# Side-chain changes in a nanobody against a PTS EIIB domain

The starting design is a 119-residue nanobody that sits against the C-terminal helix and nearby loops of a PTS EIIB type-3 domain-containing protein from Bacillota.

Target sequence: MLNIVLLCQFGASTGMLAERIKTAAAKRGEEAIVNAYSFSRIRDVIDGADVILLGPQIRFQKAALEKEYADKGVPFTVIDTQAYGMLNGDRIYSDAKARIEEYNKG

Starting design: QVKLQESGGGLVQPGESLTLSCAVSVRRLRNLVMGWYRQAPGKQREMVASISRDGSTNYLDSVKGRFTVSRDNTKNTVKLQMNSLKPEDTAIYYCNAQSVFVETKVDYWGQGTQVTVSS

The two are predicted to dock like this:
Amino acid sequence: MLNIVLLCQFGASTGMLAERIKTAAAKRGEEAIVNAYSFSRIRDVIDGADVILLGPQIRFQKAALEKEYADKGVPFTVIDTQAYGMLNGDRIYSDAKARIEEYNKG
Amino acid sequence: QVKLQESGGGLVQPGESLTLSCAVSVRRLRNLVMGWYRQAPGKQREMVASISRDGSTNYLDSVKGRFTVSRDNTKNTVKLQMNSLKPEDTAIYYCNAQSVFVETKVDYWGQGTQVTVSS
């Protein structure tokens, strides 16, 4: 089961987006756990993550977080701004998979 | 680039054991479904064992109870323990990797390692 972690500017849940991503996985015969957290919780949630999705509002944090957590071996990607605003779970899930596969190849 | 490197093949007598190992050049083995295939002279390649992300295994009926597949996601290795070997097990054994994602339809193959069980 794929573990997708969404990190956002604030601690508020983005439950609808998480459900849209989970639905996108299910439509493809793939199974995912999707949870959203404040990016300040990253230390608590990065262990066990297969990918970290960053909300577009915290795009500039990506480089620093990647450096700080480099030893965890978990890929990061920023959610496309339009997909985020439209709750486009299919696009976000596709992008997440692409990042996982790209990262795995080196 | 994903590369698979098998090792551990050789010549043995019936009833003996061998352990095959496959080193996989990826960052996270957990993102792959792994398997062992074999091809004997004049025959089609056949699946011998597979192991999913969650550790679920499947085996060719003729090797059940004799062969055990395992994976070590921290060392990026997959092993095939082959016990009670028979002349019929003589083949080139290949390590295989597939994406855990159903939509990704790409396989990766090793070069193979020869297992010969004398008659």
């Amino acid at each position: 089961m794929l573990n997708i972690v969404l990190l956002c500017q604030f601690g508020a849940s983005t439950g609808m987006l998480a459900e849209r991503i989970k639905t996108a996985a299910a439509k493809r015969g793939e199974e995912a756990i999707v949870n959203a957290y404040s990016f300040s919780r990253i230390r608590d949630v990065i262990d066990g993550a297969d990918v970290i999705l960053l909300g577009p509002q915290i795009r500039f944090q990506k480089a620093a977080l990647e450096k700080e957590y480099a030893d965890k071996g978990v890929p990061f990607t920023v959610i496309d701004t339009q997909a985020y605003g439209m709750l486009n779970g299919d696009r976000i899930y596709s992008d997440a998979k692409a990042r996982i596969e790209e990262y795995n190849k080196g | 680039q994903v590369k698979l490197q098998e090792s551990g093949g050789g010549l043995v007598q019936p009833g003996e054991s061998l352990t095959l190992s496959c080193a996989v050049s990826v960052r996270r083995l957990r993102n792959l479904v792994m398997g062992w295939y074999r091809q004997a002279p004049g025959k089609q390649r056949e699946m011998v064992a597979s192991i999913s992300r969650d550790g679920s295994t499947n085996y060719l009926d003729s090797v059940k109870g004799r062969f055990t597949v395992s994976r070590d996601n921290t060392k990026n290795t997959v092993k095939l323990q082959m016990n009670s070997l028979k002349p019929e097990d003589t083949a080139i054994y290949y390590c295989n990797a597939q994406s855990v994602f159903v939509e990704t339809k790409v396989d990766y193959w090793g070069q193979g390692t020869q297992v010969t069980v004398s008659s």

Numbering is sequential along each chain and follows no antibody scheme. Nothing here has been made or tested, and all structures and outcomes are computed.

CDR1 gathers around the target's helical Y103 and N104, while binder R30 and R53 (CDR2) form salt bridges with the target's loop residue D50. CDR3 lies across target L2, E30, K97, I100 and E101. Each round modifies the current lead, initially this design.

## Round 1: E103D

The predicted outcome of E103D is a large loss of affinity. Binder E103, in CDR3, forms salt bridges with target R28 and K97, and its backbone hydrogen-bonds to target E30. Aspartate keeps the charge with less reach, which may matter in this starting design, but the variant has no reliable pose to examine.

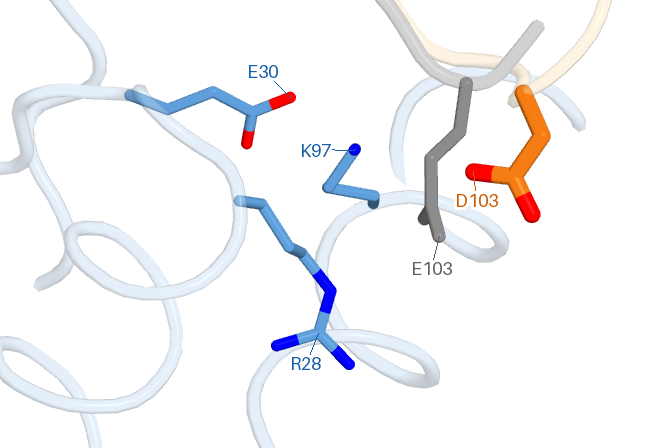
E103D beside target R28, E30 and K97, with the old side chain gray, the new one orange and target residues blue. In every panel, a dashed line is a polar contact in that particular model; the description keeps to bonds found in a majority of the models.

## Round 2: L32I

L32I is expected to impair binding severely. Binder L32, in CDR1, only grazes target N104, and the variant cannot be placed with confidence. So slight a contact does not explain the loss, although branching near the backbone might disturb the loop.

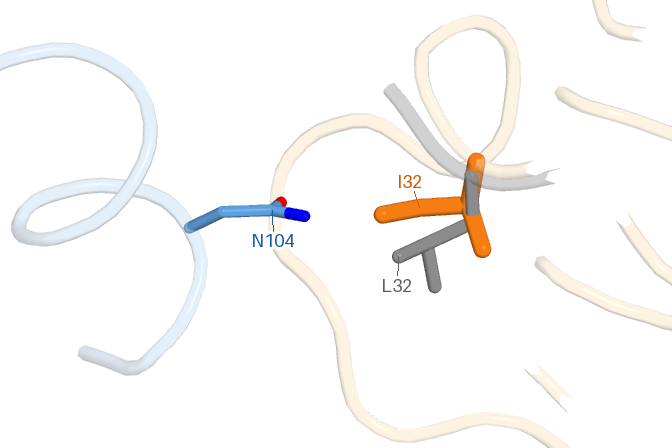
L32I near target N104, with the variant laid onto the earlier pose.

## Round 3: R27L+R53N

For R27L+R53N, the prediction is sharply reduced binding. Binder R27 hydrogen-bonds to the backbone of target Y103, while binder R53 engages target D50 and the M1 backbone. Both replacements shorten the side chain and remove a positive charge. No dependable pose emerges, and their effects cannot be separated.

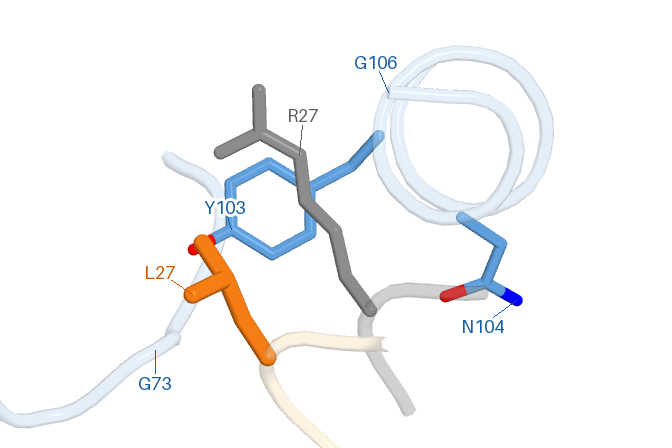
R27L among target G73, Y103, N104 and G106.

## Round 4: N31G+F101Y

Per the model, N31G+F101Y probably does great harm to recognition. Binder N31, in CDR1, brushes the target, whereas binder F101, in CDR3, nestles among target L2, E30, K97, I100 and E101. Glycine could loosen CDR1, or the added hydroxyl could fit poorly, but the pose is too uncertain to tell.

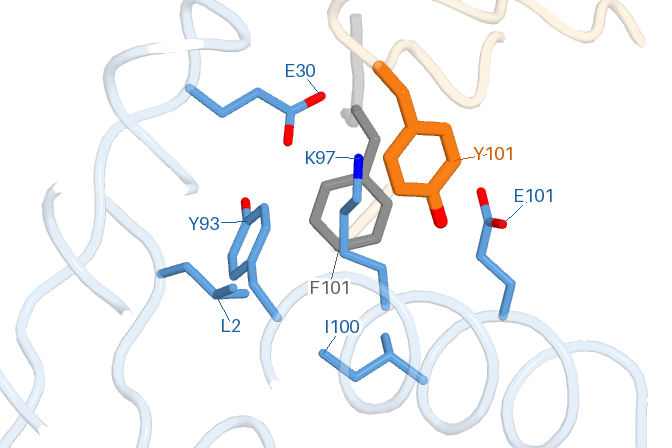
F101Y amid target L2, E30, K97, I100 and E101, with the variant laid onto the earlier pose.

## Round 5: L32F+V102T

Judged against the current lead, the predicted hold of L32F+V102T is much looser. Binder V102, in CDR3, rests on target E30 and hydrogen-bonds to it through the backbone. Threonine makes that side chain polar, while phenylalanine enlarges binder position 32. Either could be responsible, and no convincing pose is found.

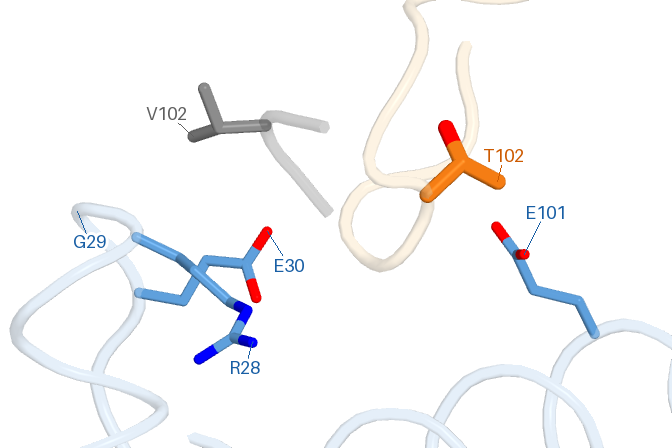
V102T near target R28, G29, E30 and E101, with the variant laid onto the earlier pose.

## Round 6: V26I+Y108H

Our model suggests that V26I+Y108H strongly hinders recognition. Binder V26 (CDR1) leans on target N104, and binder Y108 (CDR3) skims target K105. The variant's placement is unresolved, and these modest contacts leave the loss unexplained.

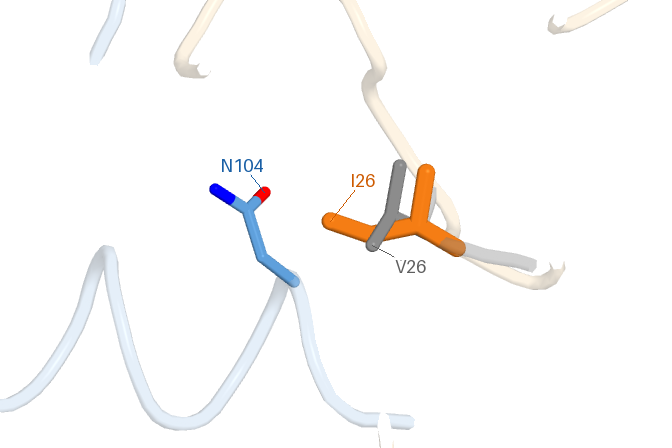
V26I beside target N104.

## Round 7: N31F

The predicted outcome of N31F is a gain of affinity. Where asparagine only brushes target D50, I100 and N104, phenylalanine packs against them. The ring probably fills underused space between the target's loop and helix, outweighing the lost hydrogen bond from binder R28 to the target's A49 backbone. This variant becomes the current lead.

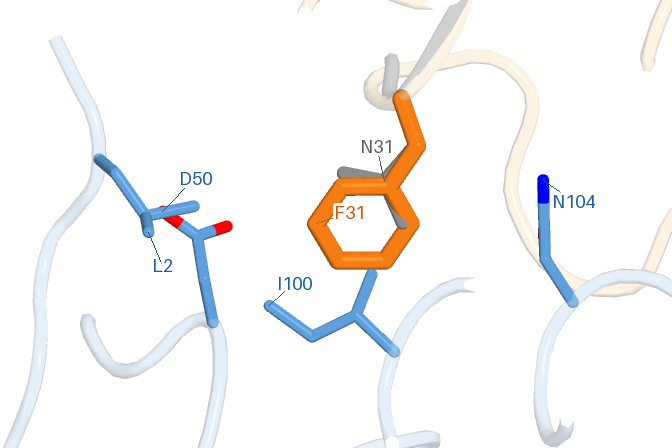
N31F among target L2, D50, I100 and N104.

## Round 8: V106E

V106E is expected to leave binding about where it is. Binder V106, in CDR3, has no persistent contact, and glutamate only just reaches target K105. Binder Y108 gains a hydrogen bond to that lysine, while binder R27 stops packing on target G106. These shifts may offset each other, and the change is not kept.

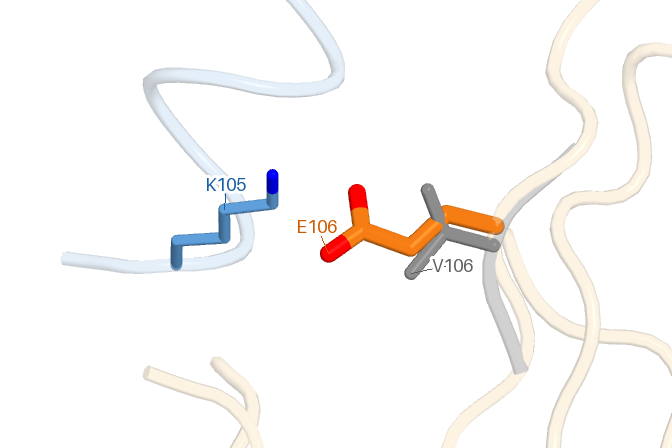
V106E near target K105.

## Round 9: Q98R+V106E

For Q98R+V106E, the prediction is enhanced binding. Binder E106 now forms a salt bridge with target K105, and binder Y108 again hydrogen-bonds to it. Neither glutamine nor arginine at binder position 98, in CDR3, makes lasting target contact. Since V106E alone is neutral, the arginine may help indirectly by positioning the loop. Both changes are carried forward.

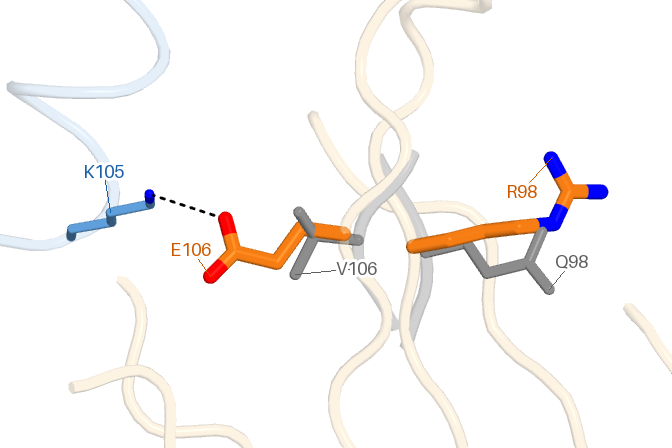
Q98R+V106E with target K105.

## Round 10: R30K+V100I

Per the model, R30K+V100I probably enhances recognition. Binder K30 preserves the salt bridge to target D50, and the larger binder I100, in CDR3, lightly touches the target's strand residue L2, which valine does not steadily reach. Binder R53 loses its hydrogen bond to target M1. These small shifts do not clearly explain the gain or credit either change, and both enter the current lead.

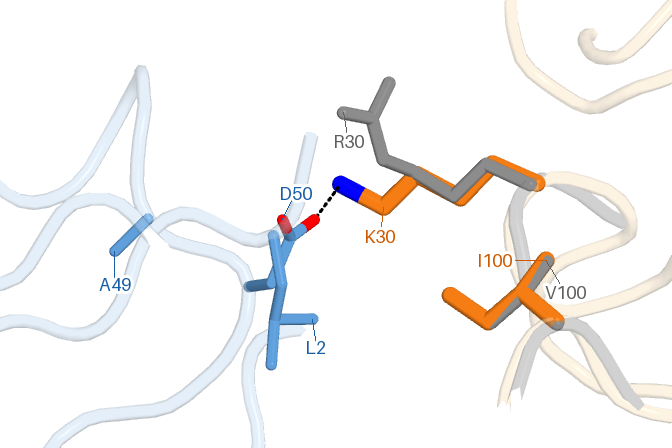
R30K+V100I near target L2, A49 and D50.

## Round 11: L32I+F101H

Judged against the current lead, L32I+F101H has a far looser predicted hold. Histidine puts a smaller, more polar ring where binder F101 meets target L2 and I100, and no trustworthy pose results. L32I is already damaging alone in round 2, so the histidine's share is unknown.

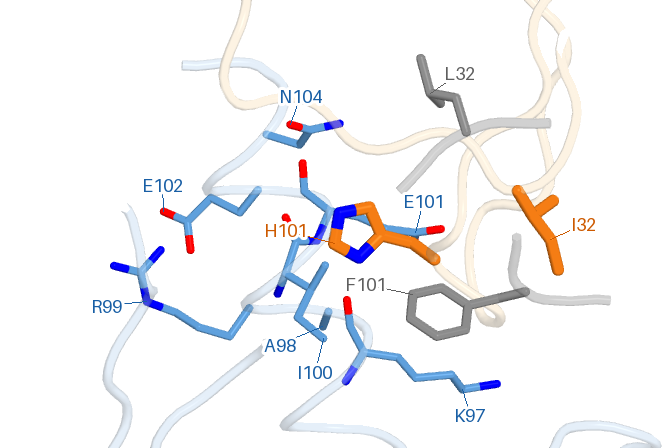
L32I+F101H along target K97, I100, E101 and N104, with the variant laid onto the earlier pose.

## Round 12: R27I

Our model suggests that R27I greatly hinders recognition. Isoleucine packs on target N104 and K105 but loses the arginine's hydrogen bonds to target Y103 and N104. Binder R28 takes over some of these while releasing target G73, binder V26 leaves target N104, and binder K30 loses its salt bridge. A short, branched, nonpolar side chain here appears to shift CDR1 out of register.

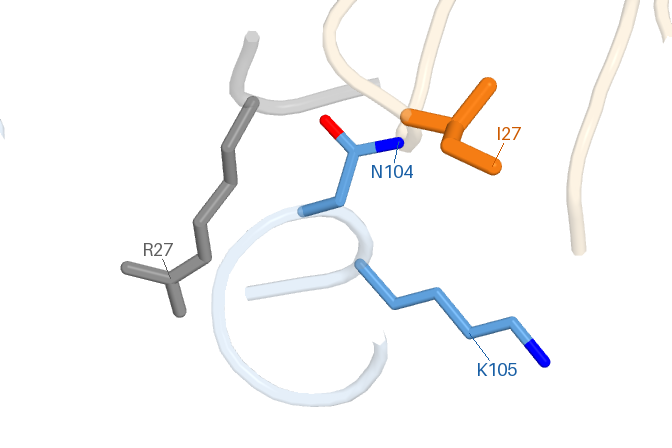
R27I beside target N104 and K105, with the old binder laid onto the new pose.

## Round 13: F101M+E103S

The predicted outcome of F101M+E103S is a large loss of affinity. Methionine retains most of the ring's packing partners, except target E30, but serine keeps none of the glutamate's contacts, including the salt bridges to target R28 and K97. Binder V102 also leaves target E30, and binder R53 releases target D50. Lost charge pairing is a plausible cause, though neither change is isolated.

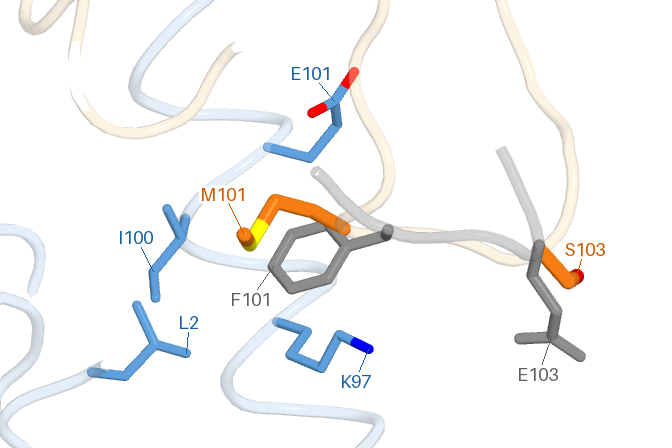
F101M+E103S with target L2, K97, I100 and E101, the old binder laid onto the new pose.

## Round 14: E103D+T104G

E103D+T104G is expected to make little difference to binding. Aspartate keeps the salt bridge to target K97 but not to target R28. Glycine gives up the hydrogen bond and packing of binder T104, in CDR3, against target E101. Binder E106 moves against that like-charged residue, and binder Y108 loses its bond to target K105. Unlike in round 1, aspartate is tolerated, perhaps because the interface is now better supported elsewhere. The current lead stands.

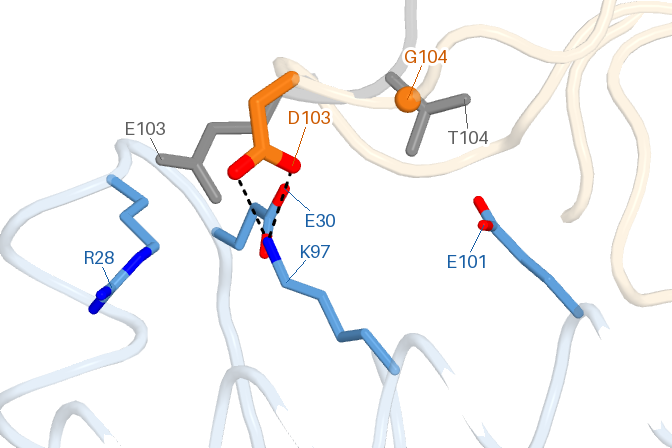
E103D+T104G near target R28, E30, K97 and E101.

## Round 15: R28K+E103D

For R28K+E103D, the prediction is essentially unchanged binding. At binder position 28, in CDR1, lysine packs on target G73 instead of hydrogen-bonding to it, and the backbone bond to target N104 survives. Binder D103 again pairs with target K97, suggesting that the bridge to target R28 is dispensable in this background. Neither change is kept.

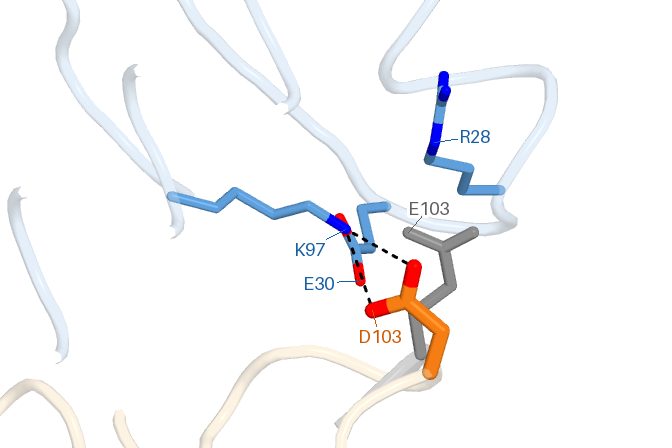
E103D beside target R28, E30 and K97.

## Round 16: E106D

Per the model, E106D probably leaves recognition intact. The shorter acid loses the salt bridge to target K105 and makes no regular contact. That bridge may therefore contribute little on its own, as is common for exposed charge pairs. The current lead keeps glutamate.

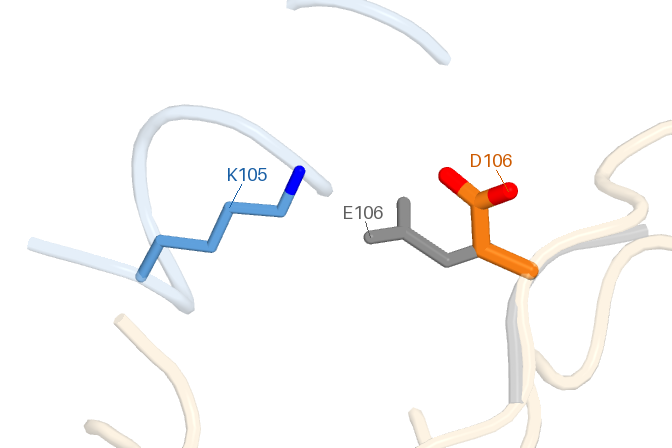
E106D near target K105.

## Round 17: R27K

Judged against the current lead, the predicted hold of R27K is neither firmer nor looser. Lysine loses the side-chain hydrogen bond to target Y103 but preserves the packing and the backbone bonds to target N104. Set beside R27I, this suggests that a long, flexible, positive side chain matters more than that particular bond. The change is not adopted.

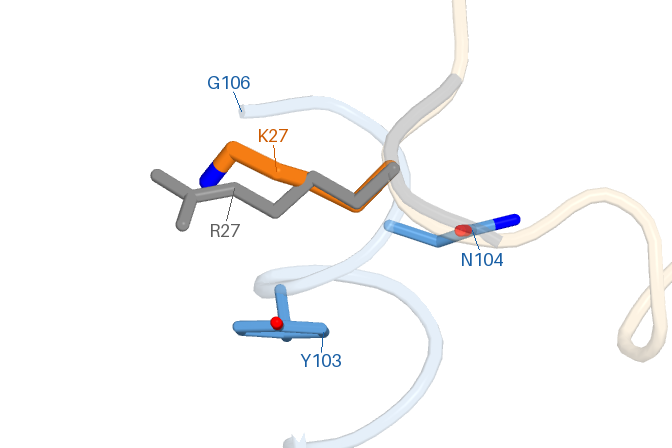
R27K beside target Y103, N104 and G106.

## Round 18: V26Y+V102A

Our model suggests that V26Y+V102A badly hinders recognition. Tyrosine adds hydrogen bonds to target E101 and N104, but binder R27 and R28 each lose a backbone bond to target N104, and binder R28 swings toward target D50 and P75. Alanine keeps the backbone bond to target E30 without valine's packing. Displacement of CDR1, reduced CDR3 packing or both may outweigh the new contacts.

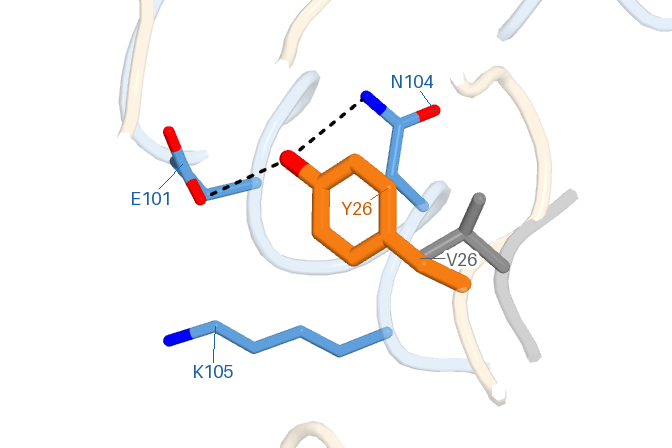
V26Y with target E101, N104 and K105.

## The resulting design: R30K+N31F+Q98R+V100I+V106E

The best design is the one reached in round 10. It has a confidently modelled interface and is predicted to bind far better than the start.

Final sequence: QVKLQESGGGLVQPGESLTLSCAVSVRRLKFLVMGWYRQAPGKQREMVASISRDGSTNYLDSVKGRFTVSRDNTKNTVKLQMNSLKPEDTAIYYCNARSIFVETKEDYWGQGTQVTVSS

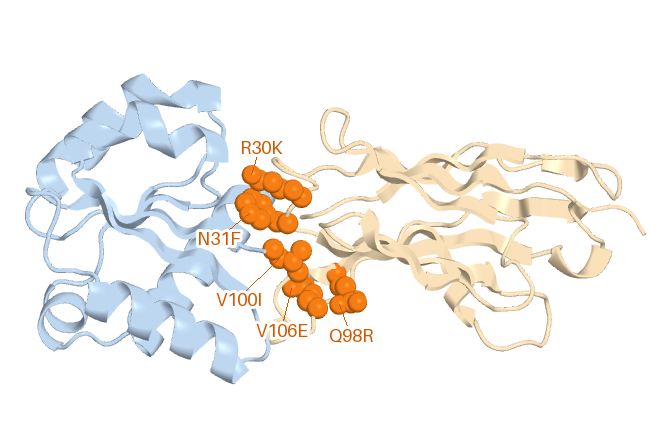
The final complex, with the target pale blue, the binder pale orange and side chains that differ from the start as orange spheres.

## What this target wants

The predictions favor a binder that holds the target's C-terminal helix with both CDR1 and CDR3. In CDR1, they favor arginine or lysine at positions 27 and 28, with the backbone bonded to target N104, and phenylalanine at 31 against target D50, I100 and N104, the only gain from a lone change. Positive side chains at binder positions 30 and 53 complement target D50.

In CDR3, the favored arrangement keeps F101 against target L2 and I100, V102 on target E30, and an acid at 103 facing target K97, with glutamate the safer choice. Binder R98 and E106 help as a pair, although the salt bridge to target K105 appears dispensable.

The clearest changes to avoid are isoleucine at binder positions 27 and 32. Replacing binder V26, R53, F101 or V102 also accompanies large predicted losses, but only in paired changes, so the case against each is less certain.